Mutations in a nanobody designed against an ABM domain-containing protein

The target was an ABM domain-containing protein from Pseudomonadota.

Target sequence: MTDETVCIYHLTLDPANFETFEELVGRIVSATRQEPGTLSYEYSVNADQTAAHIVERYRTPDLLGHLKDTFAPFAERFLELVTIEQLFVYGSTTPEIRATLDGFGAIYMTLFDGFTR

Starting nanobody, numbered sequentially along the chain: DVQLVESGGGLVQAGGSLRLSCAASGFTFSDYAMYWGRQAPGKGREWVSGIVAGVDITAYASSVKGRFTISRDNAKNTLYLQMNNLKPEDTALYYCAKPPGGVFFNRGNLELAYWGQGTQVTVSS

Backbone model:
Amino acid sequence: MTDETVCIYHLTLDPANFETFEELVGRIVSATRQEPGTLSYEYSVNADQTAAHIVERYRTPDLLGHLKDTFAPFAERFLELVTIEQLFVYGSTTPEIRATLDGFGAIYMTLFDGFTR
Amino acid sequence: DVQLVESGGGLVQAGGSLRLSCAASGFTFSDYAMYWGRQAPGKGREWVSGIVAGVDITAYASSVKGRFTISRDNAKNTLYLQMNNLKPEDTALYYCAKPPGGVFFNRGNLELAYWGQGTQVTVSS
Repeated sequence: MTDETVCIYHLTLDPANFETFEELVGRIVSATRQEPGTLSYEYSVNADQTAAHIVERYRTPDLLGHLKDTFAPFAERFLELVTIEQLFVYGSTTPEIRATLDGFGAIYMTLFDGFTR
Repeated sequence: DVQLVESGGGLVQAGGSLRLSCAASGFTFSDYAMYWGRQAPGKGREWVSGIVAGVDITAYASSVKGRFTISRDNAKNTLYLQMNNLKPEDTALYYCAKPPGGVFFNRGNLELAYWGQGTQVTVSS
């Protein structure tokens, strides 16, 4: 099975909170690194620290475990520091994944051309 | 038909606590993110808190963080809001909402389909 799910989150934040956010993200990334089903997990920020993106790639069956078991303990503090503006979802999903990600306003993109090595 | 019935409001002194409940029916409650909103006298509706489906992830408006706690009991089809350290500015009609799929639960009332009738919370100084 090679089914994978990619999530791209667009976040906004107050630059005054960036240092605190960076520290929190360090803890989240450290915990996430322990998940063999999380294939990529990257945070990026714009120059004036008003916007951040998360680019995540999962084995599809492991996506909800990341949210439930790894991210959820950090989520309250995370959502105090940033606003989720958009979530784009690529690749395979299940009804359970869609039920959860719809709560974050997920937009599901259908591949129409391209390749992955 | 979707029905949302709030209860638990009342008159309380500043610094006090209330627990609101929202009984849901007419849909598969466990499949949907749910949120609380409020409307103060002479003001527009304000998103207060939200909770996603399937995982224990919640979010709060800055004005209530640290004081309010949202939770859900999927077996009882009930959404809760525990409100502690209440302030006069928390006085409002509180209602729960079932957002349509694909809506950020913490972006206010964008594309909301269903609201309850609300329960009044009044906080005296």

All structures and binding effects described here came from computation, and none was measured.

Round 1 tested p.Val55Tyr in CDR2, where the valine lay against target Leu67, Lys68 and Thr100. The variant was predicted to show weaker binding than the starting nanobody, which remained the working design. The tyrosine could not be placed reliably, but its ring may have been too large for a position between helical parts of the target.

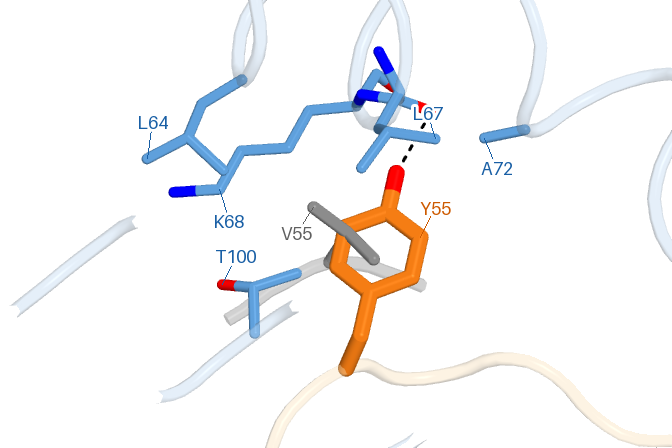
The p.Val55Tyr site, with the old side chain in gray, the new one in orange and target residues, including Leu67, Lys68 and Thr100, in blue. The close-ups each come from a single predicted structure, whose polar contacts are dashed; the text counts only contacts that most of the models share.

Round 2 introduced p.Ala53Gly at a CDR2 residue whose backbone was hydrogen-bonded to target Thr100. Bearing this mutation, the binder was expected to bind less strongly, so alanine stayed. No dependable bound structure emerged. Glycine may have made the loop more flexible and costlier to order.

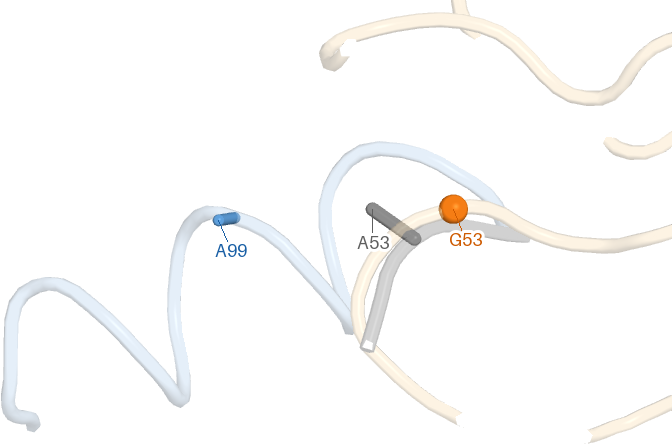
The p.Ala53Gly site beside target Ala99.

Round 3 made p.Val103Thr in CDR3, where the valine grazed target Asp102, Gly103 and Gly105. With the mutation applied, predicted binding went down, and valine was retained. The new contacts were uncertain. Since threonine resembles valine in shape, its added polarity was a plausible cause.

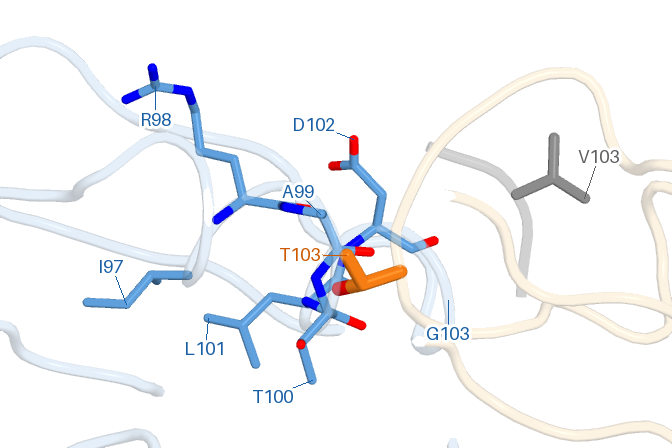
The p.Val103Thr variant laid onto the earlier design's pose, with target Ile97 through Gly103.

Round 4 combined p.Ile57Phe in CDR2 with p.Asn106Leu in CDR3. The isoleucine rested on target Phe71, Ala72, Ala75 and Phe104, while the asparagine had no consistent partner. The variant was expected to show weaker binding than the working design and was dropped. Its placement was unresolved. Phenylalanine might have crowded the nonpolar helical surface, but the two mutations could not be judged separately.

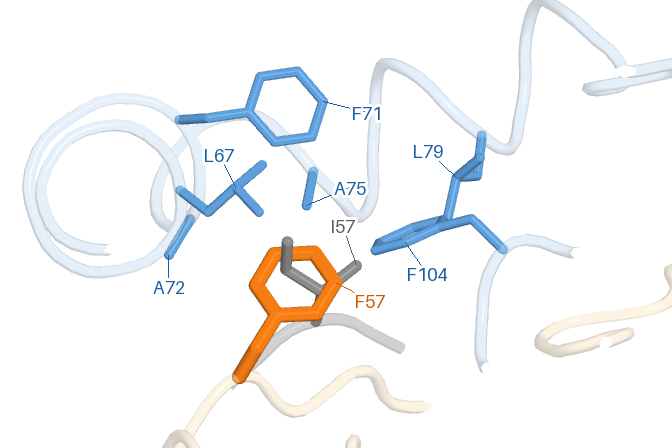
The p.Ile57Phe site with target Phe71, Ala72, Ala75 and Phe104.

Round 5 tested p.Gly102Tyr at a CDR3 glycine in light contact with target Asp102 and Gly105. Carrying tyrosine, the binder was predicted to bind less strongly, and glycine was kept. The model gave no trustworthy contacts. The loop may have lacked room for a ring or needed the backbone freedom of glycine.

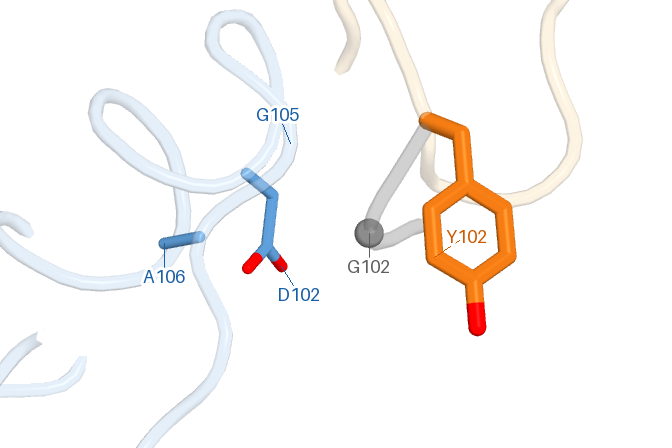
The p.Gly102Tyr variant laid onto the earlier design's pose, near target Asp102, Gly105 and Ala106.

Round 6 introduced p.Ala59Phe in CDR2, where the alanine sat against target Leu79. When this change was applied, computed binding fell, and it was discarded. The complex could not be modelled with confidence, although a space suited to a methyl group may simply have been too tight for phenylalanine.

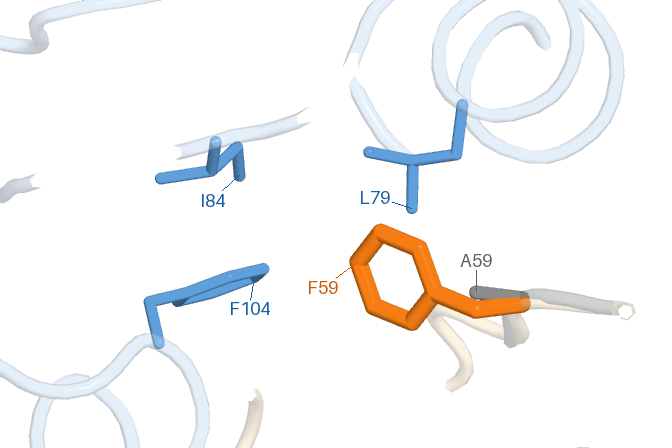
The p.Ala59Phe variant laid onto the earlier design's pose, with target Leu79, Ile84 and Phe104.

Round 7 paired p.Val52Leu in CDR2 with p.Asn106Gln in CDR3. The valine contacted target Phe104, and the asparagine made no lasting contact. The variant was predicted to show stronger binding and became the working design. Binder Leu52 reached target Thr100 and Gly103 as well as Phe104, whereas Gln106 still lacked a steady partner. The longer nonpolar side chain at position 52 probably covered this helix better, though a contribution from the glutamine could not be excluded.

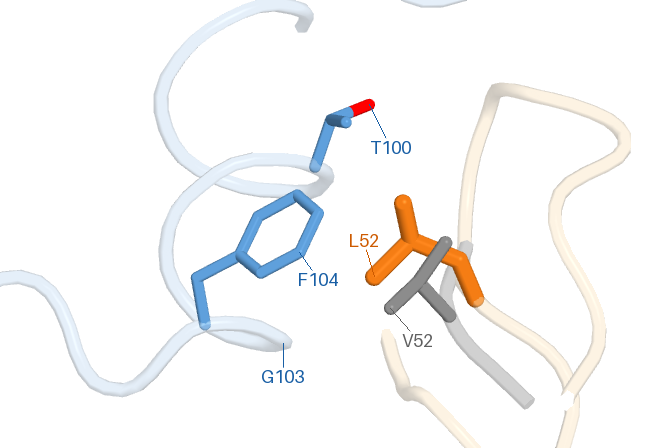
The p.Val52Leu site with target Thr100, Gly103 and Phe104.

Round 8 combined p.Ile57Met with p.Phe104Ile. Binder Ile57 now lay against target Leu67, Phe71, Ala72 and Ala75. The binder's Phe104, in CDR3, contacted target Leu79, Gly103 and Phe104 and shared a backbone hydrogen bond with that glycine. Bearing both mutations, the binder was expected to bind far less strongly, and neither was kept. No reliable arrangement was found. A more flexible methionine, the loss of the aromatic ring, or both may have loosened the hydrophobic center of the interface.

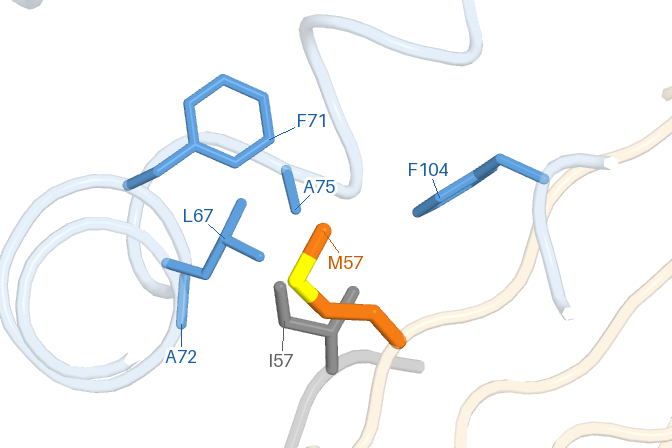
The p.Ile57Met site with target Leu67, Phe71, Ala72 and Ala75.

Round 9 applied p.Val103Thr to the updated working design, in which the valine rested on target Phe104. With threonine in place, predicted binding dropped sharply, and valine stayed. The variant's contacts could not be established, but a hydroxyl group would presumably have been a poor partner for the target's aromatic ring.

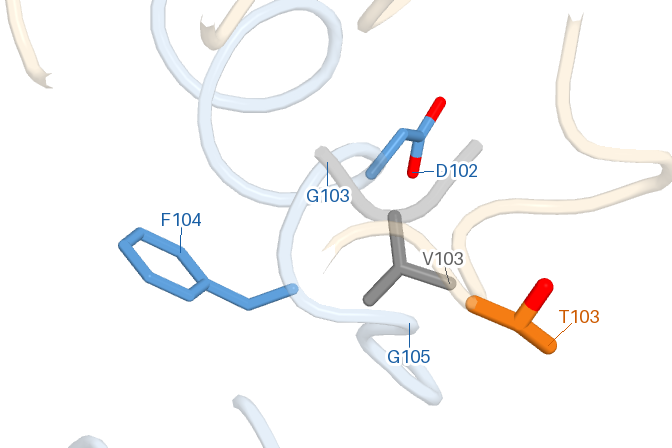
The p.Val103Thr site with target Asp102, Gly103, Phe104 and Gly105.

Round 10 tested p.Thr58Lys at a CDR2 residue that only brushed target Glu76. The variant was expected to show stronger binding than the working design and was carried forward. The lysine made only marginal contact with target Glu76 and Leu79, while binder Lys65 lost its packing and salt bridge with Glu76. These contacts did not explain the gain, although extra positive charge near an acidic helix may have helped.

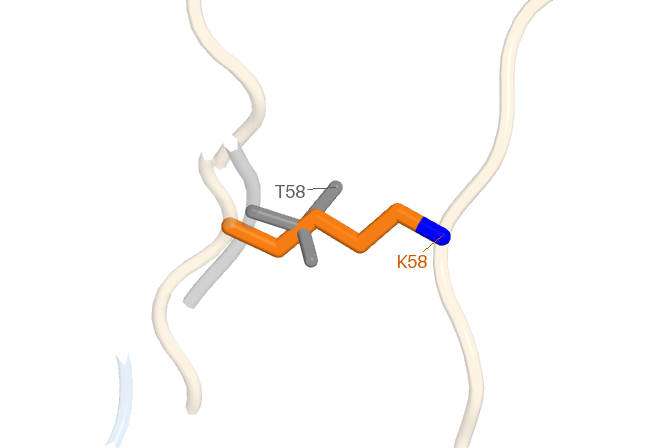
The p.Thr58Lys site, with no target residue close enough to be drawn.

Round 11 introduced p.Gly101Lys in CDR3, where the glycine lightly touched target Asp102. Bearing this mutation, the binder was predicted to bind with about the same strength, and the working design was unchanged. The lysine lay against Asp102 and formed a salt bridge with it. Binder Phe104 gained contact with target Ile84, and binder Gln106 with target Leu79, while the backbone hydrogen bond to target Gly103 moved from binder Phe104 to Phe105. The cost of desolvating and ordering the lysine may have offset the new interactions.

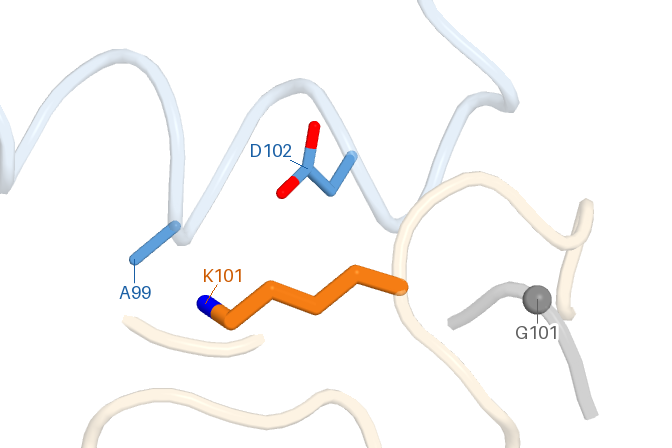
The p.Gly101Lys site with target Ala99 and Asp102, the old binder laid onto the new pose.

Round 12 joined the reversion p.Leu52Val to p.Ile57Leu. Binder Leu52 covered target Thr100, Gly103 and Phe104, and binder Ile57 met target Leu67, Phe71, Ala72 and Ala75. When both were applied, computed binding fell steeply, and the pair was rejected. The bound geometry remained uncertain. Shorter reach at position 52 and altered branching at position 57 could each have spoiled the fit.

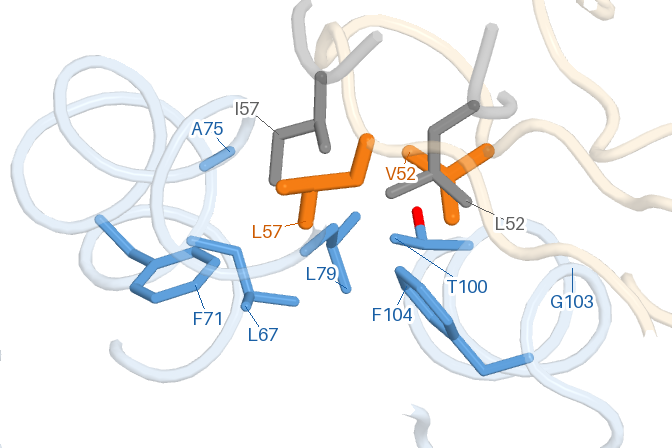
The p.Leu52Val and p.Ile57Leu sites with target Leu67, Phe71, Ala75, Thr100 and Phe104.

Round 13 made p.Asp31Tyr in CDR1, where the aspartate skimmed target Ala99. The variant was predicted to show weaker binding than the working design and was set aside. The tyrosine settled more fully against Ala99, so the contacts offered no explanation for the loss.

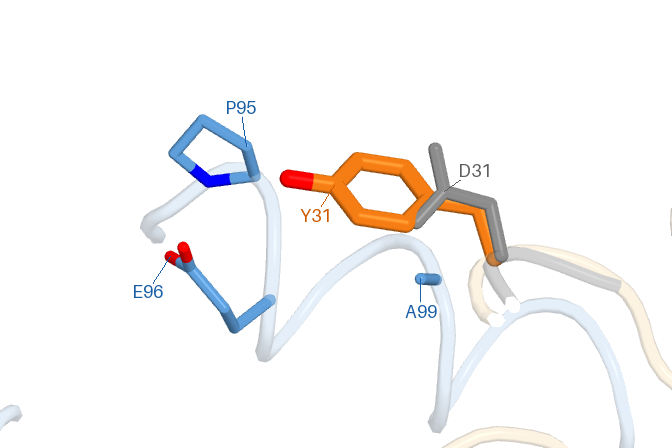
The p.Asp31Tyr site with target Pro95, Glu96 and Ala99.

Round 14 tested p.Gly54Ile at a CDR2 glycine in slight contact with target Thr100. Carrying isoleucine, the binder was expected to bind more strongly, and it became the working design. The new side chain rested on target Ala99, while binder Ala53 lost its backbone hydrogen bond to Thr100. Added nonpolar contact with the helix apparently outweighed that loss.

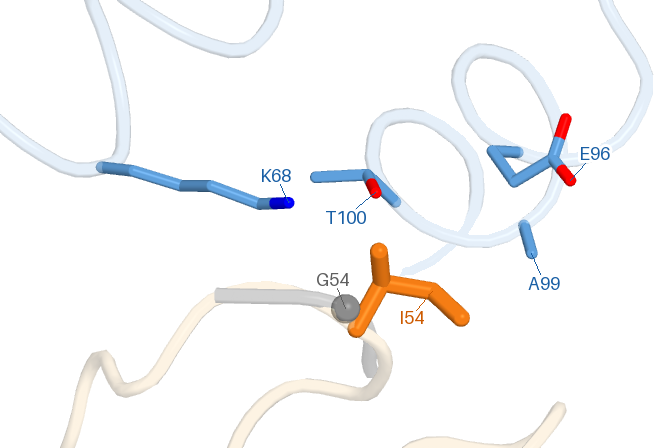
The p.Gly54Ile site with target Lys68, Glu96, Ala99 and Thr100.

Round 15 returned to p.Val103Thr, with the valine now only grazing target Asp102, Gly103 and Gly105. Once the mutation was applied, predicted binding went down, and valine was retained. Backbone hydrogen bonds formed between binder Thr103 and target Asp102 and between binder Phe105 and target Gly103. Binder Gln106 also met target Leu79 and hydrogen-bonded to its backbone. However, binder Leu52 lost contact with target Thr100, and binder Phe104 lost both its packing against Leu79 and its bond to Gly103. The polar substitution seemed to trade hydrophobic packing for less valuable hydrogen bonds.

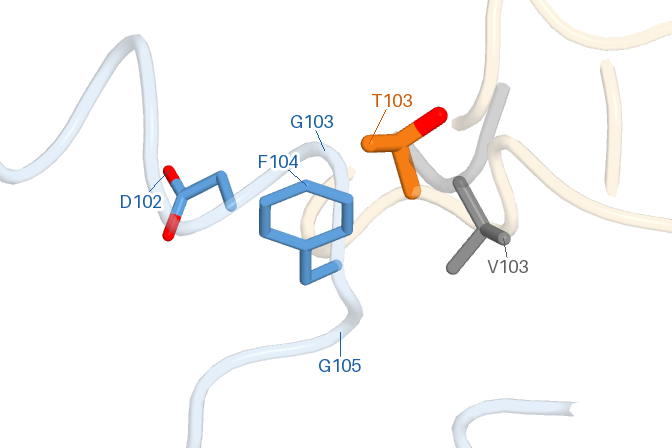
The p.Val103Thr site beside target Asp102 through Gly105.

The best design overall came from round 14 and carried p.Val52Leu, p.Gly54Ile, p.Thr58Lys and p.Asn106Gln. It was predicted to bind far better than the starting nanobody, and its interface was modelled with moderate confidence.

Final sequence: DVQLVESGGGLVQAGGSLRLSCAASGFTFSDYAMYWGRQAPGKGREWVSGILAIVDIKAYASSVKGRFTISRDNAKNTLYLQMNNLKPEDTALYYCAKPPGGVFFQRGNLELAYWGQGTQVTVSS

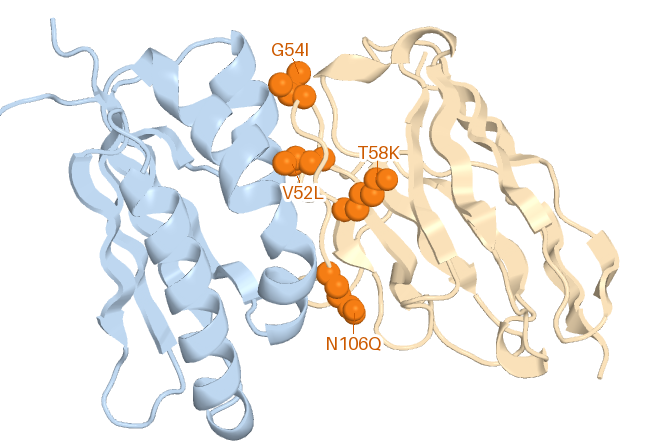
The whole final complex, with the target in pale blue, the binder in pale orange and the side chains that differ from the start as orange spheres.

Taken together, the predictions favored a largely nonpolar binder surface fitted to the target's helices. In CDR2, this meant branched aliphatic side chains: Leu52 on target Thr100, Gly103 and Phe104; Ile54 on target Ala99; Val55 on target Leu67, Lys68 and Thr100; and Ile57 on target Phe71, Ala72 and Ala75. CDR3 supplied the aromatic residues Phe104 and Phe105, which both met target Phe104 and reached target Leu79 and Ile84, respectively. Around this center, binder Tyr60 lay against target Glu76, binder Lys65 formed a salt bridge with target Glu80 despite the target's nearby Arg77, and binder Arg107 hydrogen-bonded to the strand backbone at target Ile84 and Glu85. These three residues and Phe105 were never varied. Lysine was preferred to threonine at binder position 58, while Gln106 entered together with Leu52 and had no separately established benefit.

The predictions disfavored aromatic replacements at binder positions 31, 55, 59 and 102, glycine at 53 and, in every background tried, threonine at 103. They also supported keeping binder Ile57 and Phe104, although these were changed only in double mutants. An added salt bridge or extra hydrogen bonds did not in themselves ensure better predicted binding.